# Mutating a minibinder against a Flavobacterium DUF3887 protein

The binder covers a surface of the Flavobacterium DUF3887 domain-containing protein made up of a β-strand, a neighbouring helical patch rich in leucine and phenylalanine, and the loops around them.

Target sequence: MSFMIFACNSTTKEVNDSDDVEKAKELTTSFYTNVKNKNYNNLISILNPDLNSNNLKKLFHSKDSMFGNIEKYDIKDIQTTKITNNGKEKTDIIVEVKTFYKNYTFNENLNFSIDSLNNTILEGYHFKTVHPDNYGFSK

Starting binder, 74 residues: MKIEEMIIMPLPFGGREYVFVLLRLKDDDGKSYFDFLVFNKKGEIVAANDDEDIKFKSVEEAKEYALKLLKENQ

Computed backbone of the complex, before any changes:
């Protein structure tokens, strides 16, 4: 009955499929276009499509006030993992970006997921100065 | 006061999806501070750091502290 083990579970894993990598580039471009245009409603809606938060918008405005306008970004790495489990797909995307402001440079990470219904969620956004002190989150 | 590091991510708890924001800040004297906010679906702050001297060794440690406060505020 060896087919029962294999045929009852159909799982495939695709790493850095070319269509997924192209999608990752599109999502990253859209993210930083919204940053540049200060369209924070779009950024927040990717995190949670029902979320409407003036307080979260204020955080993005504070970042703008501290650092000014983004001047460019460079994608440093893209990693995509698509798992298809019995016909249901989920794609996880990690994008490493370096961003440039007039007087500041950051390392940033974008984590996206795309579910089986083709809904995209920003699972995480992380930025960190290129030359942080003796840190990260420590006690 | 300047933001040195910021993390924004979903935070599932109790069958609901919150948004967790974790900040590392530095003042003019170079002293580091840690802060966080948890937002509900309506965009309201439902938990925030209550210890100005707190430090976290990892994102996971900070998430666990935020979940503790979120649970206490229920």
């Amino acid at each position: 009955m060896s087919f029962m083990i294999f045929a009852c579970n159909s799982t495939t894993k695709e790493v850095n499929d070319s269509d997924d990598v192209e999608k990752a580039k599109e999502l990253t471009t859209s993210f930083y276009t919204n940053v540049k245009n200060k369209n924070y409603n779009n950024l927040i809606s990717i995190l949670n499509p029902d979320l409407n938060s003036n307080n979260l918008k204020k955080l993005f405005h504070s970042k703008d006030s501290m650092f000014g306008n983004i001047e460019k970004y460079d994608i440093k790495d893209i990693q995509t993992t698509k798992i298809t489990n019995n016909g249901k797909e989920k794609t996880d995307i990690i994008v490493e970006v370096k961003t440039f402001y007039k007087n500041y440079t950051f390392n940033e990470n974008l984590n996206f997921s795309i579910d089986s219904l083709n809904n995209t969620i920003l699972e995480g956004y992380h930025f960190k100065t290129v030359h942080p002190d003796n840190y990260g989150f420590s006690k | 006061m300047k933001i040195e590091e910021m993390i924004i991510m979903p935070l599932p708890f109790g069958g609901r999806e919150y948004v967790f924001v974790l900040l590392r800040l530095k003042d003019d004297d170079g002293k580091s501070y840690f802060d966080f906010l948890v937002f509900n679906k309506k965009g309201e702050i439902v938990a925030a750091n209550d210890d100005e001297d707190i430090k976290f060794k990892s994102v996971e440690e900070a998430k666990e502290y935020a979940l503790k406060l979120l649970k206490e505020n229920q």

The binder's first strand pairs with the target strand, with backbone hydrogen bonds joining binder Glu4, Met6 and Ile8 to target Thr129, Phe127 and Tyr125, respectively. Each candidate mutates the baseline, the best binder so far, and is compared with it. All structures and binding effects described here are computed predictions, not measurements.

## 1. Glu5→Lys + Val59→Leu

Should the binder carry Glu5→Lys + Val59→Leu, its predicted affinity falls sharply. Binder Glu5 hydrogen-bonds to target His126 and lies against Lys128 and Phe137, while Val59, in the binder's helix, only grazes target Phe137. The variant has no reliable bound structure. Repulsion between the new lysine and target Lys128 is plausible, but this pair cannot assign blame.

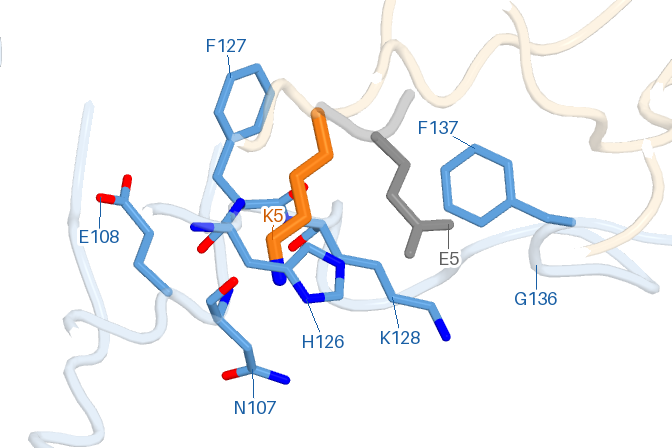
Glu5→Lys overlaid on the baseline pose near target His126, Lys128 and Phe137, with the old side chain gray, the new one orange and target residues blue. Here and below, any dashes link polar atoms that lie close in one sampled model; the text counts only contacts that most of the models share.

## 2. Val21→Tyr

Here's what Val21→Tyr does to this binder: it greatly lowers predicted affinity. Val21, on the binder's second strand, rests against Leu59 in the target's helical patch. With tyrosine, the complex cannot be modelled confidently, perhaps because a large ring with a polar tip crowds this hydrophobic spot.

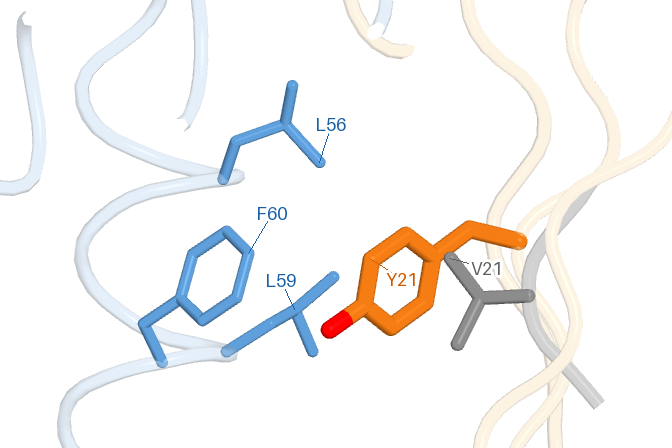
Val21→Tyr beside target Leu56, Leu59 and Phe60.

## 3. Ile7→Val

The predicted consequence of Ile7→Val is stronger binding. On the first strand, isoleucine contacts target His126 and Phe137, whereas valine keeps only His126. Valine preserves the β-branched shape that suits a strand, though the contacts do not explain the gain. Val7 enters the baseline.

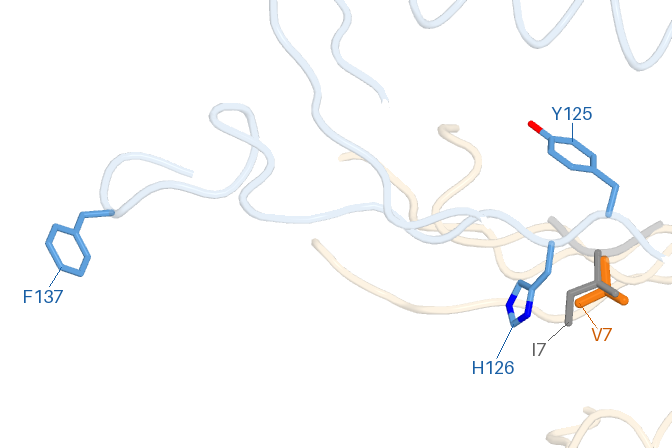
Ile7→Val with target Tyr125, His126 and Phe137.

## 4. Glu4→Gly

The Glu4→Gly variant is predicted to bind far less tightly than the baseline. Binder Glu4 holds target Thr129 through backbone hydrogen bonds. Glycine could make these too, yet no dependable pose emerges; its flexibility may loosen the paired strand.

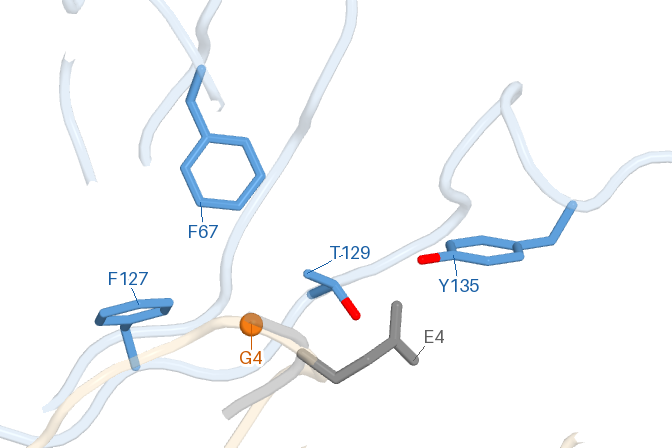
Glu4→Gly overlaid on the baseline pose near target Phe127 and Thr129.

## 5. Met9→His

With Met9→His, the binder's affinity is expected to fall. Both side chains only brush target Glu123 and Gly124 from the first strand, so the contacts leave this loss unexplained.

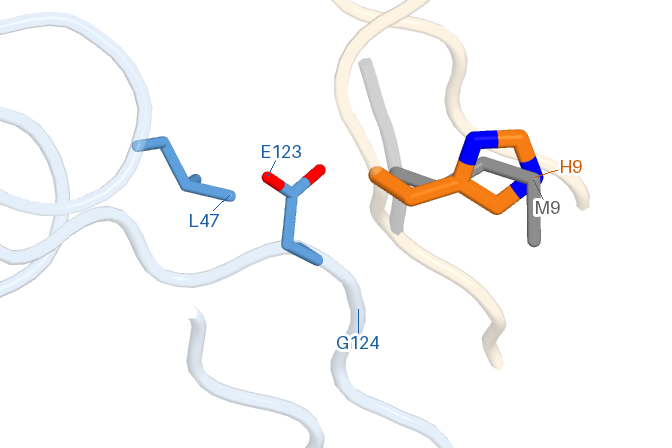
Met9→His near target Leu47, Glu123 and Gly124.

## 6. Glu5→Gly

Glu5→Gly lowers computed affinity steeply. Glycine has no side chain to hydrogen-bond with target His126 or lie along Lys128, and the binder's placement becomes uncertain. Lost contacts and a floppier strand probably both contribute.

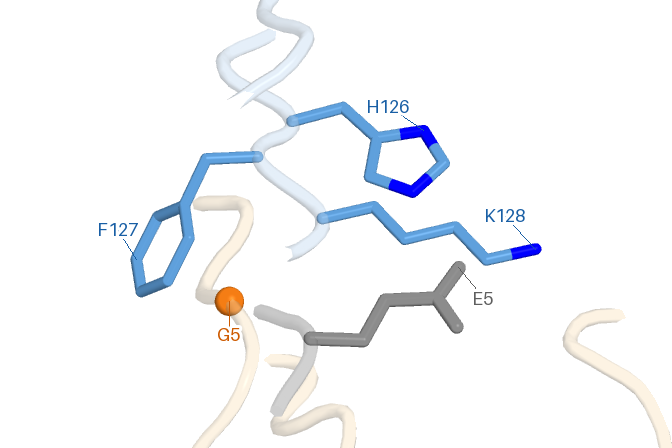
Glu5→Gly laid onto the baseline pose beside target His126, Phe127 and Lys128.

## 7. Ile3→Trp

The modelled result of Ile3→Trp is much weaker binding. Early in the first strand, binder Ile3 nestles among target Met66, Phe67 and Phe127. Tryptophan is also hydrophobic but yields no convincing complex, suggesting that its broad ring fits this cluster poorly.

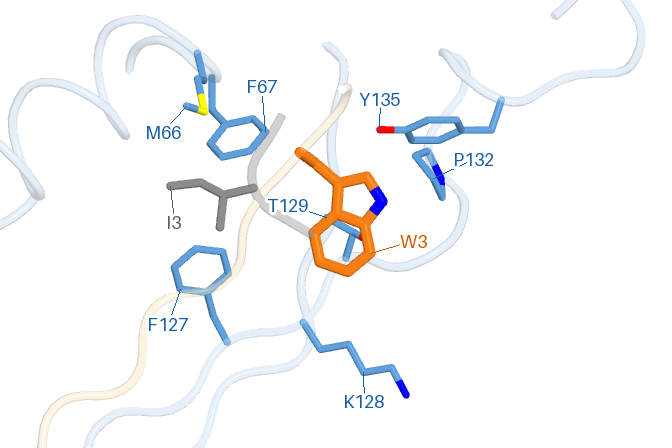
Ile3→Trp laid onto the baseline pose among target Met66, Phe67 and Phe127.

## 8. Glu5→Asp + Phe39→Tyr

The Glu5→Asp + Phe39→Tyr variant is expected to bind much less tightly than the baseline. Aspartate shortens the side chain that reaches target His126 and Lys128. Tyrosine adds a hydroxyl to the third-strand ring that leans on target Asn55 and Leu56. No trustworthy pose results, and this candidate alone cannot separate the two effects.

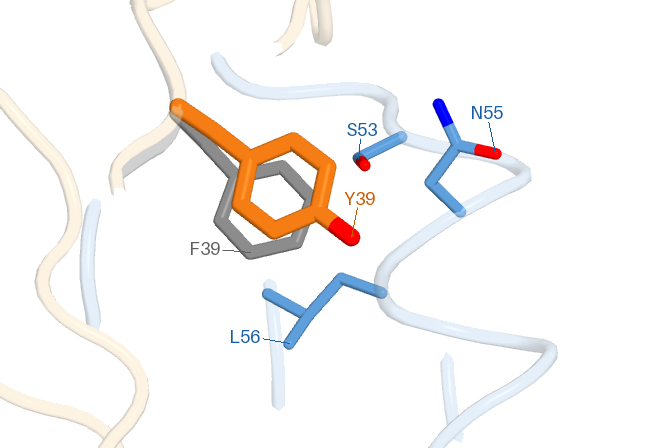
Phe39→Tyr overlaid on the baseline pose near target Ser53, Asn55 and Leu56.

## 9. Glu4→Lys + Val7→Glu

Should the binder carry Glu4→Lys + Val7→Glu, its computed affinity drops heavily. One mutation reverses the charge of the residue paired with target Thr129; the other puts a carboxylate where valine meets target His126. Either could unsettle the strand pairing, and there is no reliable structure to show which.

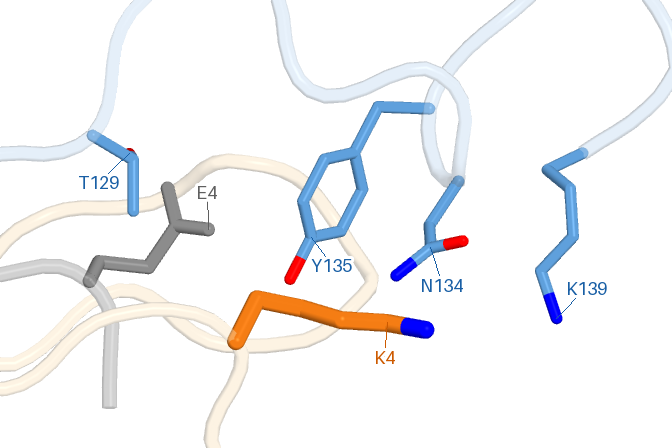
Glu4→Lys overlaid on the baseline pose near target Thr129, Tyr135 and Lys139.

## 10. Ile3→Ala

Here's what Ile3→Ala does: it cuts predicted affinity severely. A lone methyl probably cannot fill the space among target Met66, Phe67 and Phe127, and no clear binding mode remains. Since tryptophan also fares badly, the site appears to prefer a medium-sized hydrophobic group.

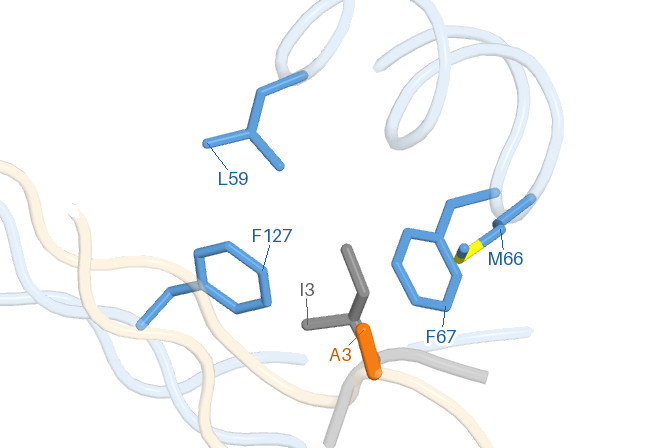
Ile3→Ala superimposed on the baseline pose with target Met66, Phe67 and Phe127.

## 11. Glu5→Asp

The predicted consequence of Glu5→Asp alone is greatly weakened binding. Aspartate keeps the negative charge near target Lys128, yet the binder cannot be placed with confidence. Charge alone thus seems insufficient, and glutamate's extra methylene may be needed to reach target His126. This mutation could account for candidate 8, leaving the effect of Phe39→Tyr unknown.

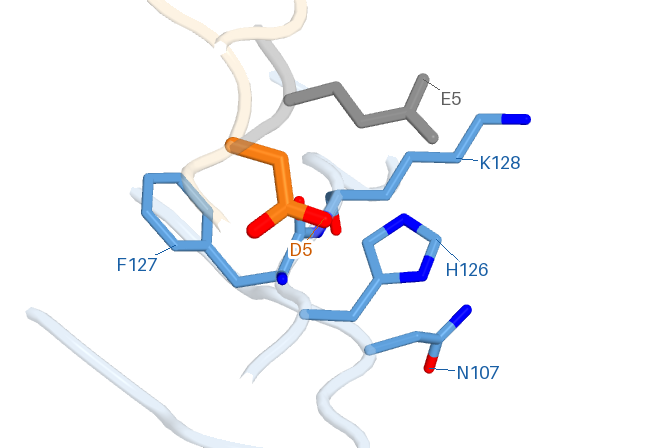
Glu5→Asp superimposed on the baseline pose with target His126 and Lys128.

## 12. Leu23→Ile

The Leu23→Ile variant is modelled to bind about as tightly as the baseline. On the second strand, leucine sits against target Leu59, while isoleucine only skims it. The looser contact appears to cost little, but the baseline keeps Leu23.

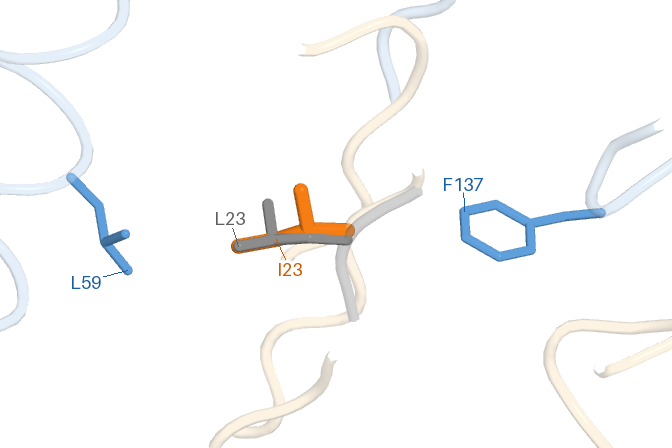
Leu23→Ile with target Leu59 and Phe137.

## 13. Pro10→Arg

Should the binder carry Pro10→Arg, its predicted affinity rises. Proline, on the first strand, simply rests on target Glu123 and has no backbone NH to donate. Arginine makes both a backbone hydrogen bond and a salt bridge with that glutamate. It also contacts target Ile121 and Leu47 and hydrogen-bonds to the latter's backbone.

Elsewhere, binder Val19 gains contact with target Leu47, binder Ile8 stops packing against target Tyr125, and binder Gly43 loses its hydrogen bond to target Ser53. Longer strand pairing and complementary charge likely outweigh these losses. Arg10 joins Val7 in the baseline.

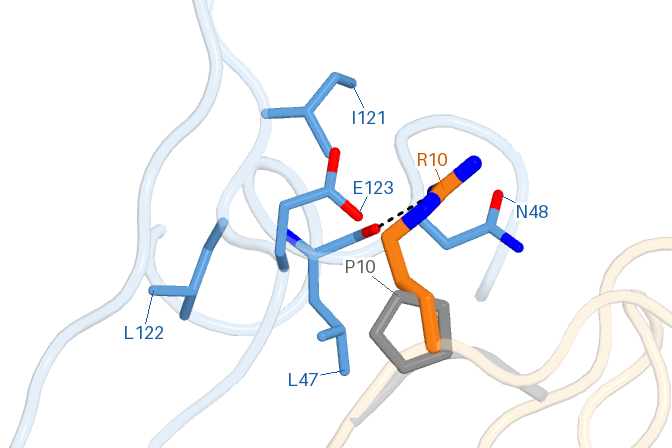
Pro10→Arg beside target Leu47, Ile121 and Glu123.

## 14. Met9→Arg

Met9→Arg leaves computed affinity essentially unchanged. Like methionine, arginine only grazes target Glu123 and Gly124, adding a faint touch on His126 but no salt bridge. Small shifts elsewhere may offset each other: binder Leu37 and Phe39 meet target Leu59, for instance, while binder Lys2 leaves target Phe67 and Tyr104. The baseline retains Met9.

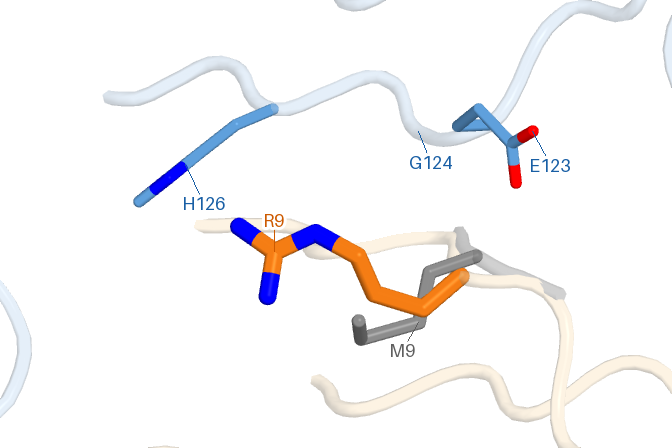
Met9→Arg near target Glu123, Gly124 and His126.

## 15. Lys41→Met

The expected consequence of Lys41→Met is preserved binding. This binder loop residue trades a salt bridge with target Asp50 for packing against target Asn48. The bridge seems dispensable, as solvent-exposed ion pairs often are, but the mutation is not carried forward.

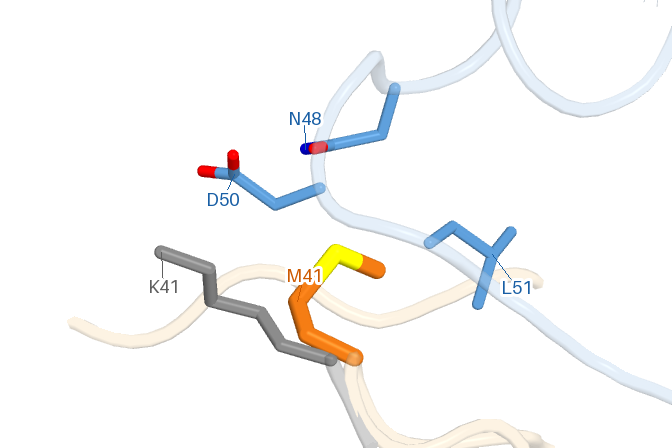
Lys41→Met with target Asn48, Asp50 and Leu51.

## 16. Glu5→Gln + Met9→Phe

The Glu5→Gln + Met9→Phe variant is predicted to bind far less tightly than the baseline. Glutamine keeps the hydrogen bond to target His126 and the contact with Lys128, and phenylalanine remains at the fringe of target Glu123 and Gly124. Binder Lys2 loses contact with target Tyr104, and binder Glu4 loses a hydrogen bond to target Thr129. Removing the negative charge beside target Lys128 may matter, but neither mutation is tested alone.

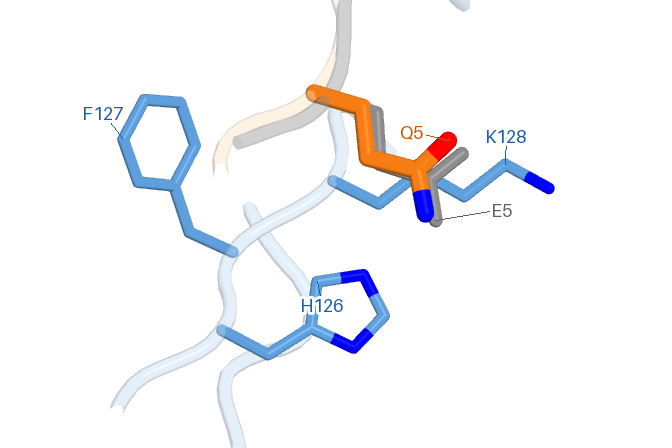
Glu5→Gln beside target His126, Phe127 and Lys128.

## 17. Glu5→Lys

With Glu5→Lys alone, affinity is expected to fall sharply. A positive charge replaces the carboxylate beside target His126 and Lys128, and no credible complex is found. Together with the glycine and aspartate results, this suggests that the position needs both glutamate's reach and its charge.

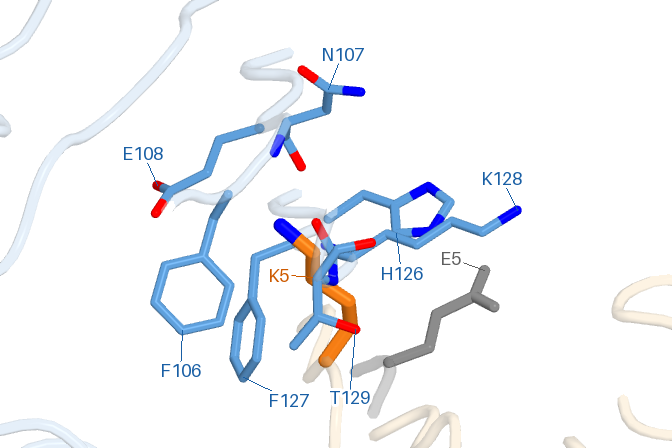
Glu5→Lys laid onto the baseline pose near target Glu108, His126 and Lys128.

## 18. Lys2→Ile + Met6→Ala

Here's what Lys2→Ile + Met6→Ala does: it raises predicted affinity. At the start of the first strand, isoleucine keeps lysine's contacts with target Phe67 and Tyr104 but drops Met66. Alanine preserves the backbone pairing and packing with target Phe127 while giving up target Leu59, which binder Ile8 now contacts. Binder Glu4 loses one hydrogen bond to target Thr129.

An uncharged, β-branched residue may suit the aromatic pair, and alanine may let the strand settle more snugly, but neither can be credited separately. Both are carried forward.

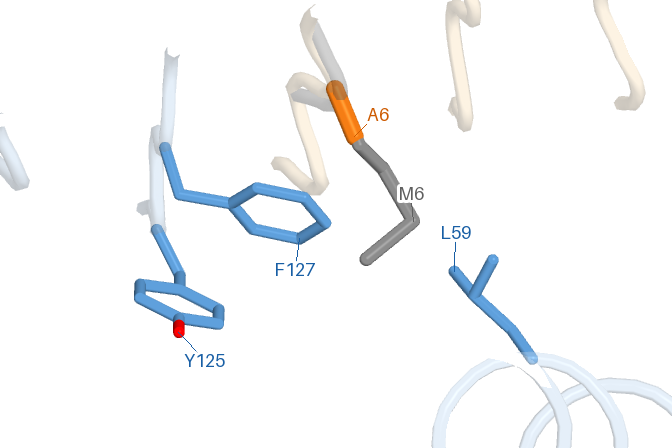
Met6→Ala with target Leu59, Tyr125 and Phe127.

## The resulting design

The best design is candidate 18, which carries Lys2→Ile + Met6→Ala + Ile7→Val + Pro10→Arg. It is predicted to bind far better than the starting binder, with a confidently modelled interface.

Final sequence: MIIEEAVIMRLPFGGREYVFVLLRLKDDDGKSYFDFLVFNKKGEIVAANDDEDIKFKSVEEAKEYALKLLKENQ

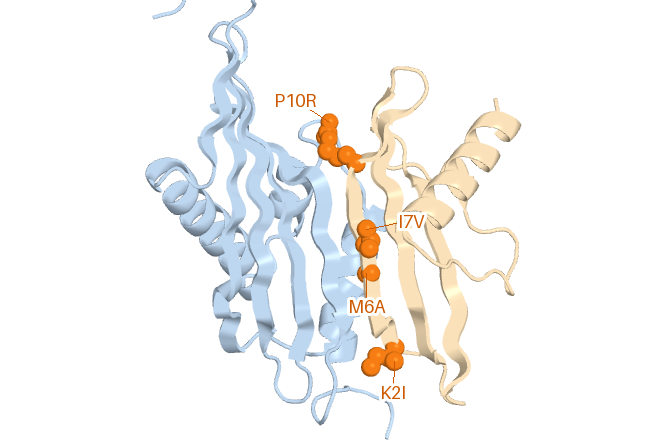
The whole final complex, with the target pale blue, the binder pale orange and side chains that differ from the start as orange spheres.

## What this target wants from a binder

The predictions favor a first strand whose backbone pairs with the target from Glu123 to Thr129, through binder positions 4, 6, 8 and 10. Two charged binder residues complement it: Glu5 beside target His126 and Lys128, and Arg10 bridging to target Glu123.

Hydrophobic side chains supply most of the rest. Binder Ile3 meets target Met66 and Phe127, binder Ile8 meets target Leu59 and Phe60, and a compact Val7 lies on target His126. Binder Ile2 and Ala6 are favored as a pair, while positions 23 and 41 tolerate the substitutions tried.

The predictions argue against shortening, removing or reversing the charge of the binder's Glu5 side chain, and against a much larger or smaller residue at position 3. They also disfavor glycine at position 4, histidine at position 9 and a bulky tyrosine at position 21.